# Shaping a minibinder for an HxlR-type helix-turn-helix protein

Target, an HTH hxlR-type domain-containing protein from Actinomycetes: MIENPVPDWVFRVDCPSRPILDQIADKWSVMAMAVLEEPHRFNEIKRRLEGVTQRVLTQTLRRLERNGMVERKVLPTSPVGVQYSLTPLGRSLQEPFGHLYNWTVEHADEIQQRQQDYDARTTSPDGSTQAQAQALSPAPAPAAGQ

Starting minibinder, 80 residues: QSFSESEFFFVPTTFALAQLRSLERRVKARGGEKSEKIVRAIEKLMRALYRLRREGASPEAFRELRRLMRTMRRLERAAQ

This is the structural model for those sequences.
Amino acid sequence: MIENPVPDWVFRVDCPSRPILDQIADKWSVMAMAVLEEPHRFNEIKRRLEGVTQRVLTQTLRRLERNGMVERKVLPTSPVGVQYSLTPLGRSLQEPFGHLYNWTVEHADEIQQRQQDYDARTTSPDGSTQAQAQALSPAPAPAAGQ
Amino acid sequence: QSFSESEFFFVPTTFALAQLRSLERRVKARGGEKSEKIVRAIEKLMRALYRLRREGASPEAFRELRRLMRTMRRLERAAQ
């Protein structure tokens, strides 16, 4: 009797590193950890992160705390203050993230040009599948404008 | 169509500064005349990155950021 056989290869969602990547790959997590290079209070973090809502930042910081990247310290002040900072584990991400973001800075112009080329090819005035026909002949369009 | 200013300017400059602080600490721990030269270069680069981040994103600023990151890689190799 044949069960449903597993394909030759499959991406497993239960891979130990997959949930971690989900937690650290999101825009607000990376940006919050960048800001927390130095300790900050919640509103200081929020001011540095253009466009983040209080709800999203709260959720982001809780997730980072739960994963051991950020620690939350209640300050013995009057009124009580809360300060966030990176743990040693959170700081260890600075090098790999730095290499990734360095790569994006180095290639940003090329990537943007490729996006413009794709958009110019797929926005033909008649809405045709011209992109599919050009895939058979990889002759590029002229340099894309804005 | 374009990259977010915060993600592709603020984050890389901030991570570069953190990497340079870490590199500076390791080089200072070694000591010596070569180490002192590398530390001075690191501090100069950090000052340039702070100024660049304060000035904000522009096509000129991204070009300068790429140049500063190349300098950082040279310093990392020199420090090995």
């Amino acid at each position: 009797m044949i069960e449903n056989p597993v394909p030759d290869w499959v991406f497993r969602v239960d891979c130990p590193s997959r949930p971690i990547l989900d937690q650290i790959a999101d825009k607000w997590s990376v940006m919050a950890m960048a800001v927390l290079e130095e300790p900050h209070r919640f509103n200081e973090i929020k001011r540095r992160l253009e466009g983040v809502t209080q709800r999203v930042l709260t959720q982001t910081l809780r997730r980072l705390e739960r994963n051991g990247m950020v620690e939350r310290k209640v300050l013995p002040t009057s009124p009580v203050g809360v300060q966030y900072s990176l743990t040693p584990l959170g700081r260890s991400l600075q090098e790999p993230f730095g290499h990734l973001y360095n790569w994006t800075v180095e290639h940003a112009d090329e990537i943007q040009q490729r996006q413009q080329d794709y958009d110019a090819r797929t926005t033909s005035p008649d809405g045709s599948t011209q992109a599919q026909a050009q895939a058979l002949s990889p002759a590029p369009a002229p340099a894309a404008g804005q | 169509q374009s990259f977010s200013e915060s993600e592709f300017f603020f984050v890389p400059t901030t991570f570069a500064l953190a990497q340079l602080r870490s590199l500076e600490r390791r080089v200072k721990a070694r000591g010596g005349e070569k180490s002192e030269k590398i530390v001075r270069a690191i501090e100069k680069l950090m000052r340039a990155l702070y100024r660049l981040r304060r000035e904000g994103a522009s096509p000129e600023a991204f070009r300068e950021l790429r140049r500063l990151m190349r300098t950082m890689r040279r310093l990392e190799r020199a420090a090995q």

Initially, binder helix 1 covers a largely hydrophobic target patch that includes Val30, Met31, Ala34, Phe97 and Tyr101. Binder helix 3 meets target Val105 and the acidic Glu106 and Asp109.

All structures and binding outcomes here are computer predictions, not measurements. Each mutant is built on and compared with the template, the best design so far, which changes only when a mutant comes out ahead.

## Helix 1 and the hydrophobic patch

Problem: What do E7A, F15Y and A18I, all in helix 1, do?

Solution: Predicted binding is essentially unchanged. The binder shifts, and Ala7 loses the hydrogen bond to target Tyr101. Tyr15 keeps the old ring's contacts, reaches target Tyr101 and hydrogen-bonds to the Val30 backbone, so gains may offset losses.

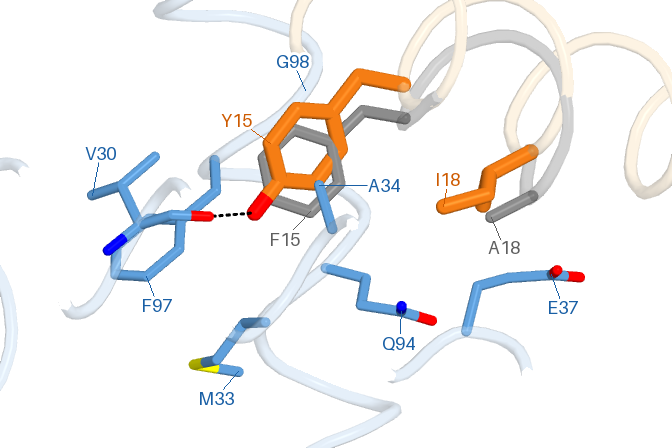
F15Y and A18I near target Val30, Glu37 and Phe97, with old side chains gray, new ones orange and target residues blue. The close-ups each come from a single predicted structure, whose polar contacts are dashed; the text counts only contacts that most of the models share.

Problem: How does F3I in the N-terminal loop fare with T14V and Q19H in helix 1?

Solution: The trio is predicted to be tolerated. Ile3 leaves target Ala108, Val14 keeps target Ala34 and adds Glu37, and His19 trades target Gly98 for Glu95. These positions seem adaptable in this pose.

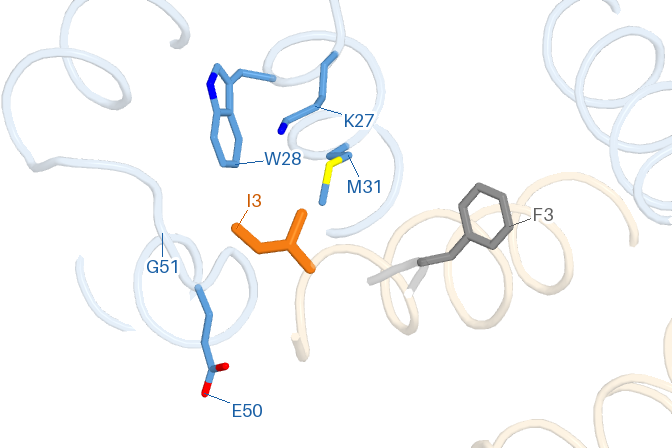
F3I near target Lys27 and Glu50, with the old binder laid onto the new pose.

Problem: What follows from F8R and F15K in helix 1, plus R66Y in helix 3?

Solution: Predicted affinity decreases sharply, and no reliable pose emerges. The template's Phe15 nestles among target Val30, Ala34 and Phe97, where a charge is probably costly. Removing Phe8 from target Thr104 and Arg66 from target Asp109 may also contribute.

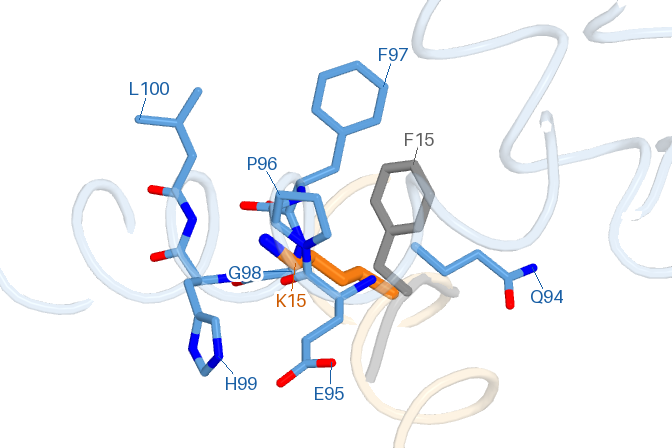
F15K near target Gln94, Phe97 and Gly98, with the mutant laid onto the template's pose.

Problem: Do S6I and F8I, early in helix 1, alter the prediction?

Solution: The predicted effect is neutral. Ile6 leans on target Glu50, while Ile8 loses touch with target Thr104, suggesting that Phe8 contributes little here.

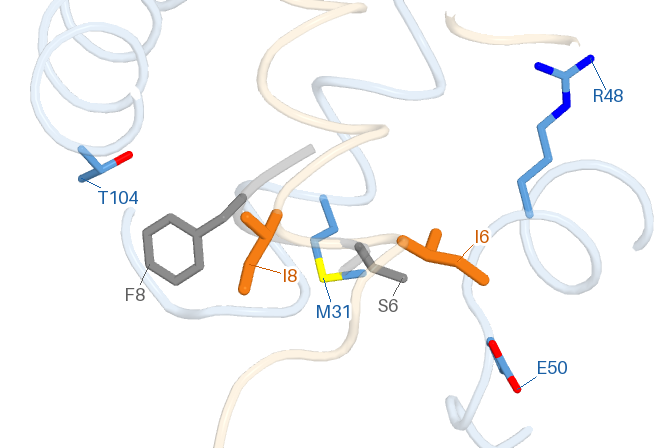
S6I and F8I with target Glu50 and Thr104.

Problem: What if F8I comes with Q19N and R66N instead?

Solution: This mutant finishes level in the prediction. Ile8 again lacks a lasting contact, and Asn66 forfeits the salt bridge to target Asp109. Possibly in compensation, Asn19 and Asn66 hydrogen-bond to the target backbone at Glu95 and Val105, and binder Glu7 pairs with target Lys27.

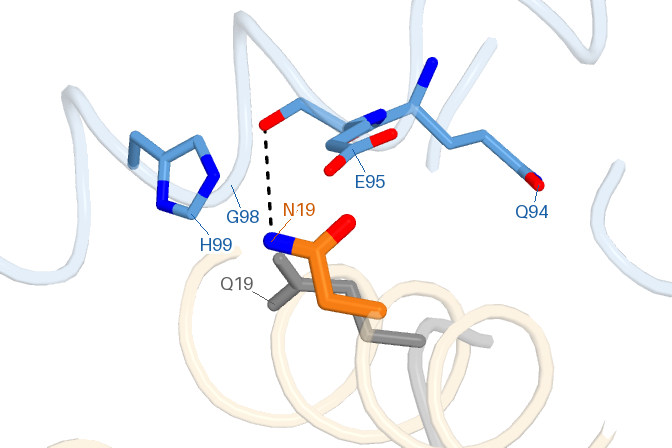
Q19N beside target Glu95 and Gly98.

Problem: How does helix 1 respond to V11W, P12V and Q19H?

Solution: Predicted binding is reduced, and the pose is uncertain. His19 is tolerated in an earlier mutant, so suspicion falls on the others. Tryptophan may overfill Val11's place among target Met31, Ala34 and Tyr101, though Val12 could also disturb packing against target Tyr101 and Val105.

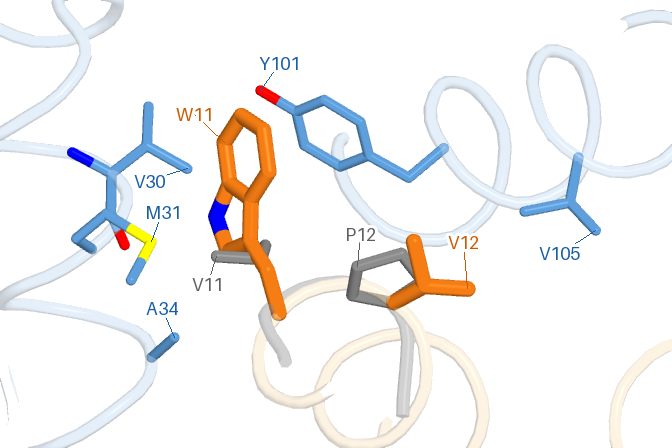
V11W and P12V near target Met31, Ala34, Tyr101 and Val105.

Problem: What comes of T14Q, F15A and R21G along helix 1?

Solution: The mutant comes out behind in the prediction, without a dependable pose. Alanine probably cannot fill Phe15's hydrophobic seat, and glycine removes the salt bridge to target Glu37 and may loosen the helix. Gln14's share is unknown.

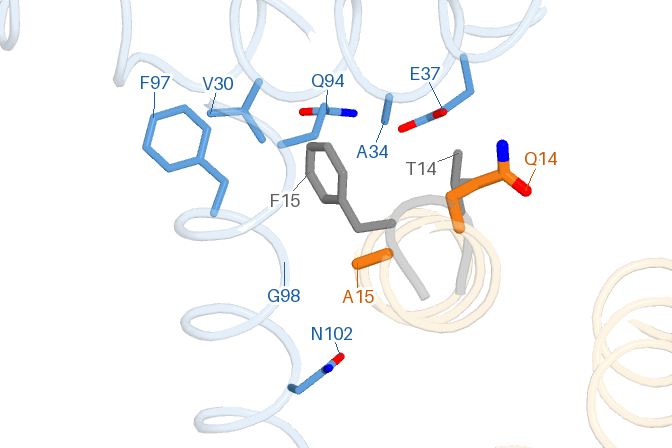
F15A and T14Q near target Val30, Ala34 and Phe97.

## Around target Tyr101 and Val105

Problem: What is the effect of S6D with F8W?

Solution: Predicted affinity holds steady. Asp6 finds no lasting partner, and Trp8 rests on target Tyr101 as binder Pro12 leaves it. New bonds from binder Ser2 and Glu7 to target Lys27 bring no evident net gain.

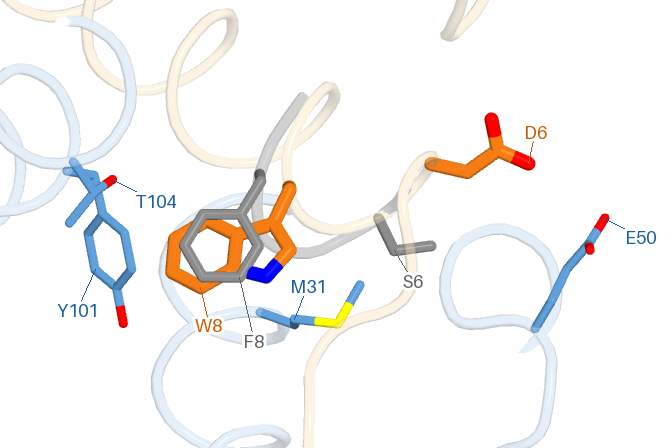
F8W and S6D with target Glu50, Tyr101 and Thr104.

Problem: How do L17Y in helix 1 and R66L in helix 3 fare?

Solution: The pair is predicted to be damaging, and the binder's placement is unclear. Leu66 cannot pair with target Asp109 or, unlike the tolerated asparagine, form side-chain hydrogen bonds. The template's Leu17 has no regular target contact, so Tyr17 might act through the binder's fold.

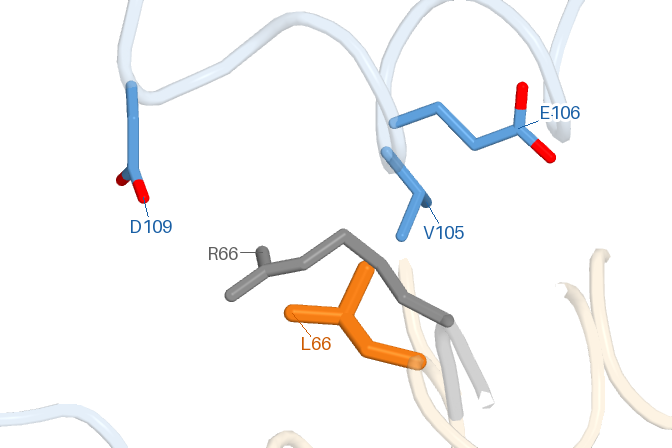
R66L beside target Val105, Glu106 and Asp109.

Problem: What happens with F8Y and P12T in helix 1, plus A61N in helix 3?

Solution: Predicted affinity increases greatly, and this mutant becomes the template. In a shifted pose, Tyr8 hydrogen-bonds to target Thr104 and the Val105 backbone, lying against Tyr101 and the target's tail, Pro142 to Ala144. The binder's loop gains contacts with target Lys27 and Val30. Thr12 keeps proline's partners but may relax the helix, while Asn61 stays off the interface. No single mutation can take the credit.

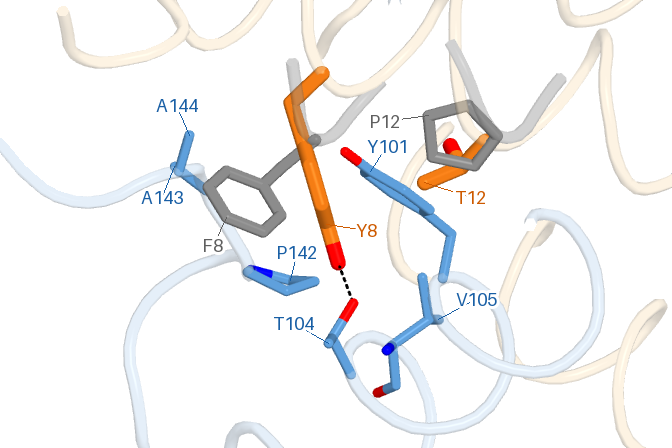
F8Y and P12T with target Tyr101, Thr104, Val105 and Pro142 to Ala144.

Problem: What do F10L and R26K in helix 1 do alongside R66M?

Solution: The predicted effect is negative. Phe10 covers target Ala34 and Val35, whereas Leu10 only grazes the surface, a plausible cause. Lys26 preserves the salt bridge to target Glu95, and binder position 66 makes only faint contact before and after.

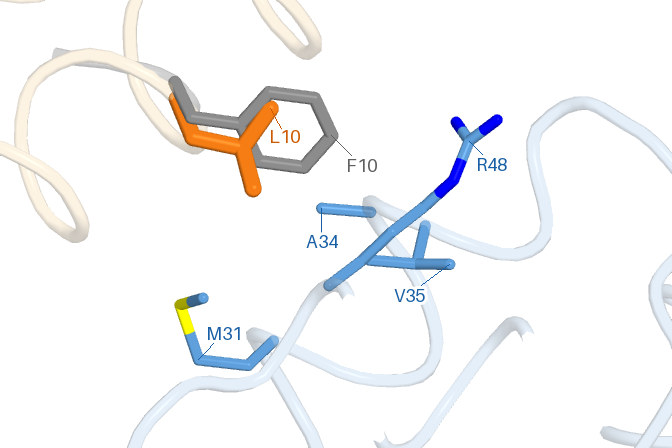
F10L near target Met31, Ala34 and Val35.

## The N-terminal loop and its neighbors

Problem: How does Q1D in the loop combine with E7W and Y8F?

Solution: Predicted binding is greatly reduced. Asp1 leaves target Lys27, Trp7 cannot keep Glu7's salt bridge to it, and binder Ser2 and Phe3 lose hold of it too. Phe8 also lacks the hydroxyl for hydrogen bonding. The bulky tryptophan may displace the loop, but these causes cannot be separated.

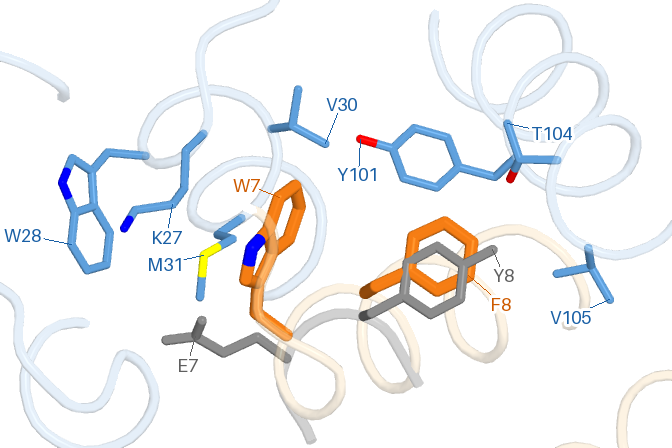
Y8F and E7W with target Lys27, Met31, Tyr101 and Thr104.

Problem: What results from F3L and F15V, with F62I in helix 3?

Solution: The mutant falls far behind in the prediction and has no trustworthy pose. In the template, Phe3 and Phe15 both meet target Val30 and Tyr101, and Phe62 touches the target's tail. Smaller side chains probably cover these surfaces poorly.

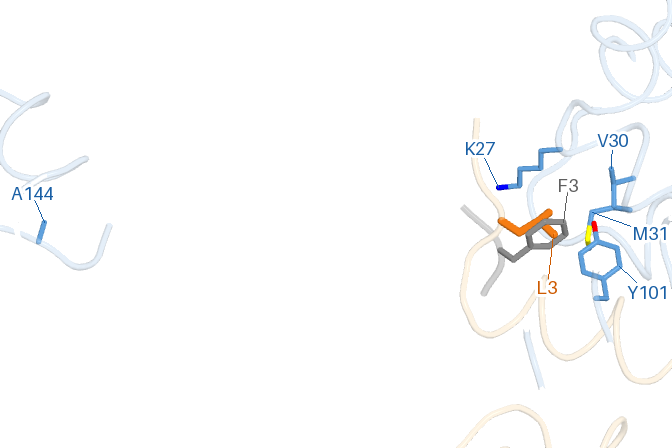
F3L near target Lys27, Val30, Met31 and Tyr101.

Problem: What about Y8L and T14V, with R73K in helix 3?

Solution: Predicted binding is about the same. Val14 keeps threonine's contacts, and Lys73 still pairs with target Glu106. Leu8 retains only target Tyr101, so Tyr8's hydrogen bonds and tail contacts appear dispensable, which cautions against blaming Y8F alone for the earlier loss.

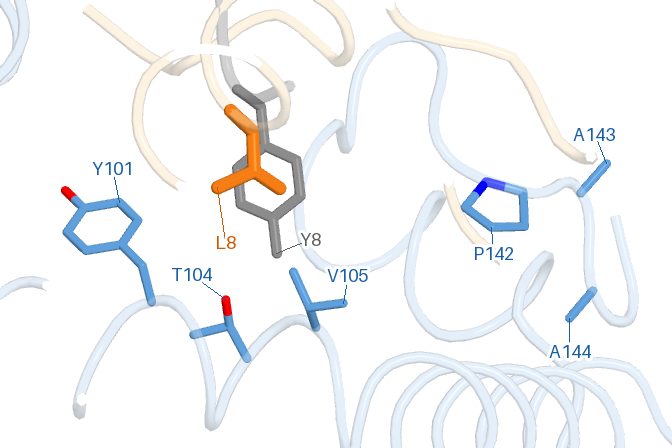
Y8L with target Tyr101, Thr104 and Val105.

## The polar flanks of the patch

Problem: How do Q19V and E24K in helix 1 fare with M69I in helix 3?

Solution: They are predicted to be strongly advantageous, and all three enter the template. Val19 stays against target Glu95, Gly98 and His99 but gives up hydrogen bonds to His99 and Asn102. Ile69 adds target Glu106, binder Arg73 hydrogen-bonds to target His99, and Lys24 has no regular partner. Snugger packing or a charge better suited to this acidic surface may help, but the contacts do not explain so large a gain.

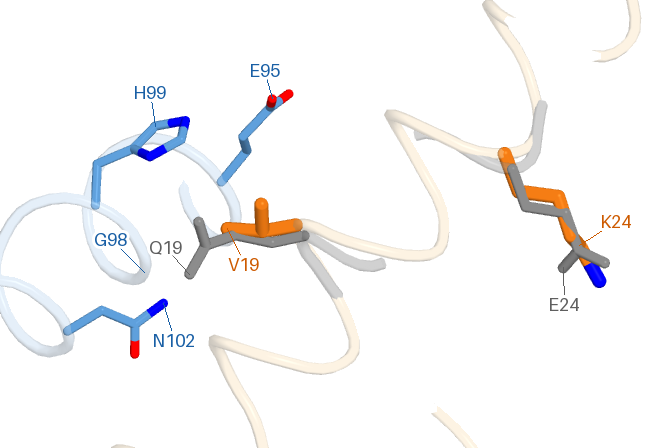
Q19V and E24K with target Glu95, Gly98, His99 and Asn102.

Problem: What do E5P and A16S in helix 1 change?

Solution: Predicted binding is improved, and both are carried forward. Ser16 hydrogen-bonds to target Asn102, which alanine merely brushes, although binder Thr12 and Leu65 slip off target Val105. The new bond is a likely contributor, but Pro5, away from the target, could also steady the helix's start.

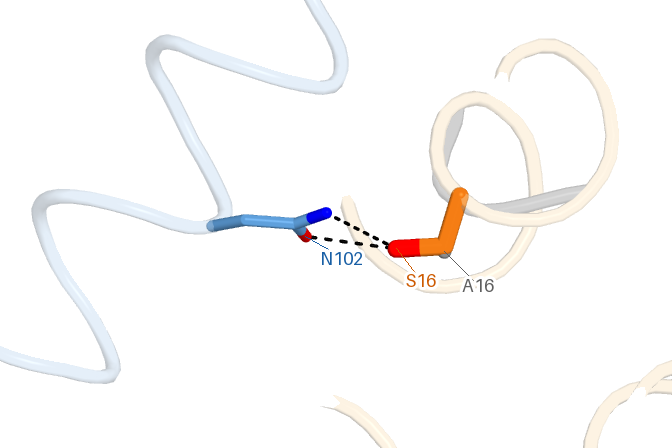
A16S beside target Asn102.

Problem: What is the effect of F3V in the loop with R21E in helix 1?

Solution: Predicted affinity decreases. Val3 keeps target Lys27 but loses Val30, Met31 and Tyr101. Glu21 breaks the salt bridge to target Glu37 and may repel it. Either loss could matter.

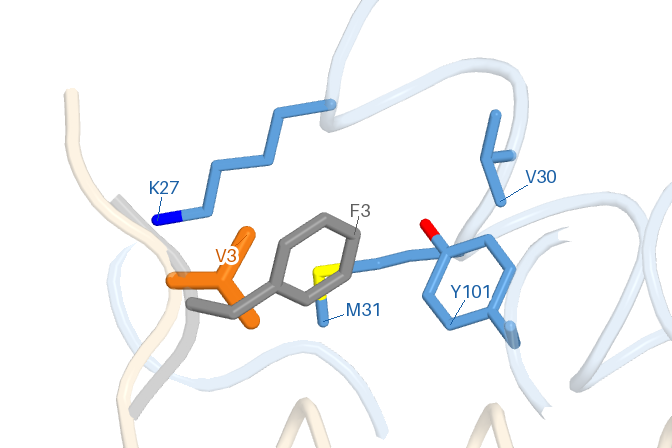
F3V near target Lys27, Val30, Met31 and Tyr101.

Problem: How does helix 3 respond to I69V and E76Q?

Solution: The pair is predicted to be tolerated, leaving the template as it is. Val69 keeps target Asn102, Val105 and Glu106, so a smaller branched residue seems sufficient. Binder position 76 only skims target His99 either way.

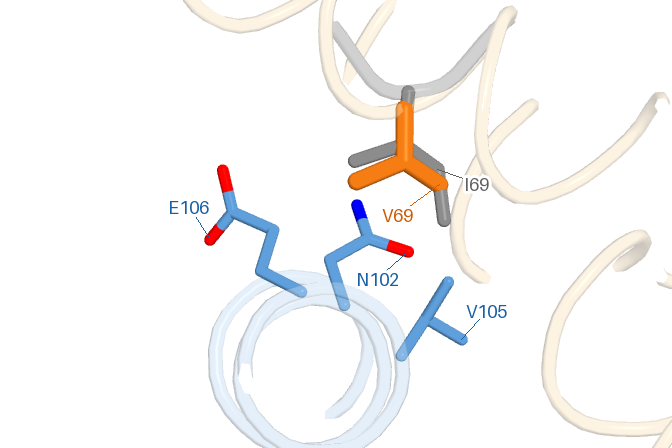
I69V beside target Asn102, Val105 and Glu106.

## The whole interface

The best design, far ahead of the start in the prediction, carries E5P, F8Y, P12T, A16S, Q19V, E24K, A61N and M69I: QSFSPSEYFFVTTTFSLAVLRSLKRRVKARGGEKSEKIVRAIEKLMRALYRLRREGASPENFRELRRLIRTMRRLERAAQ

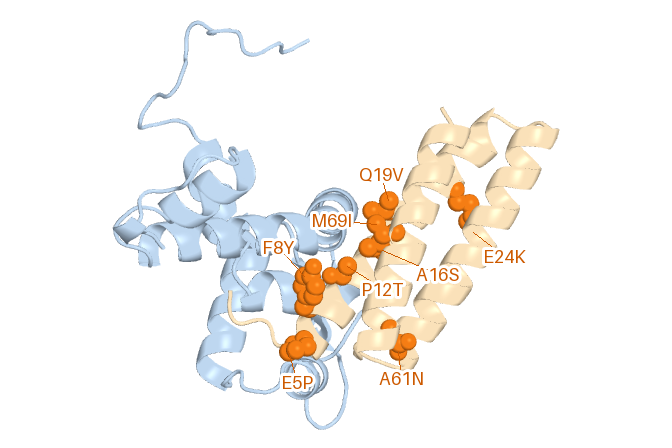
The final complex, with the target pale blue, the binder pale orange and side chains that differ from the start as orange spheres.

Because the mutations come in groups, each position's preference is an inference. At the center, the predictions favor an aromatic ring at binder position 15 against target Val30, Ala34 and Phe97, supported by binder Phe10 and a compact Val11. Tyrosine or leucine at 8, together with Thr12, suits target Tyr101. In the final pose, they also favor Phe3 on the hydrophobic patch and Glu7 paired with target Lys27.

Around that core, they favor small, branched hydrophobic residues at binder positions 19 and 69, serine at 16 for target Asn102, and positive charges at 21, 26 and 73 facing target Glu37, Glu95 and Glu106. Arginine or asparagine serves at 66. They weigh against a charged or small residue at 15, tryptophan at 7 or 11, a hydrophobic residue at 66, losing the positive charge at 21, and shrinking Phe3 or Phe10 once those rings lie on the patch.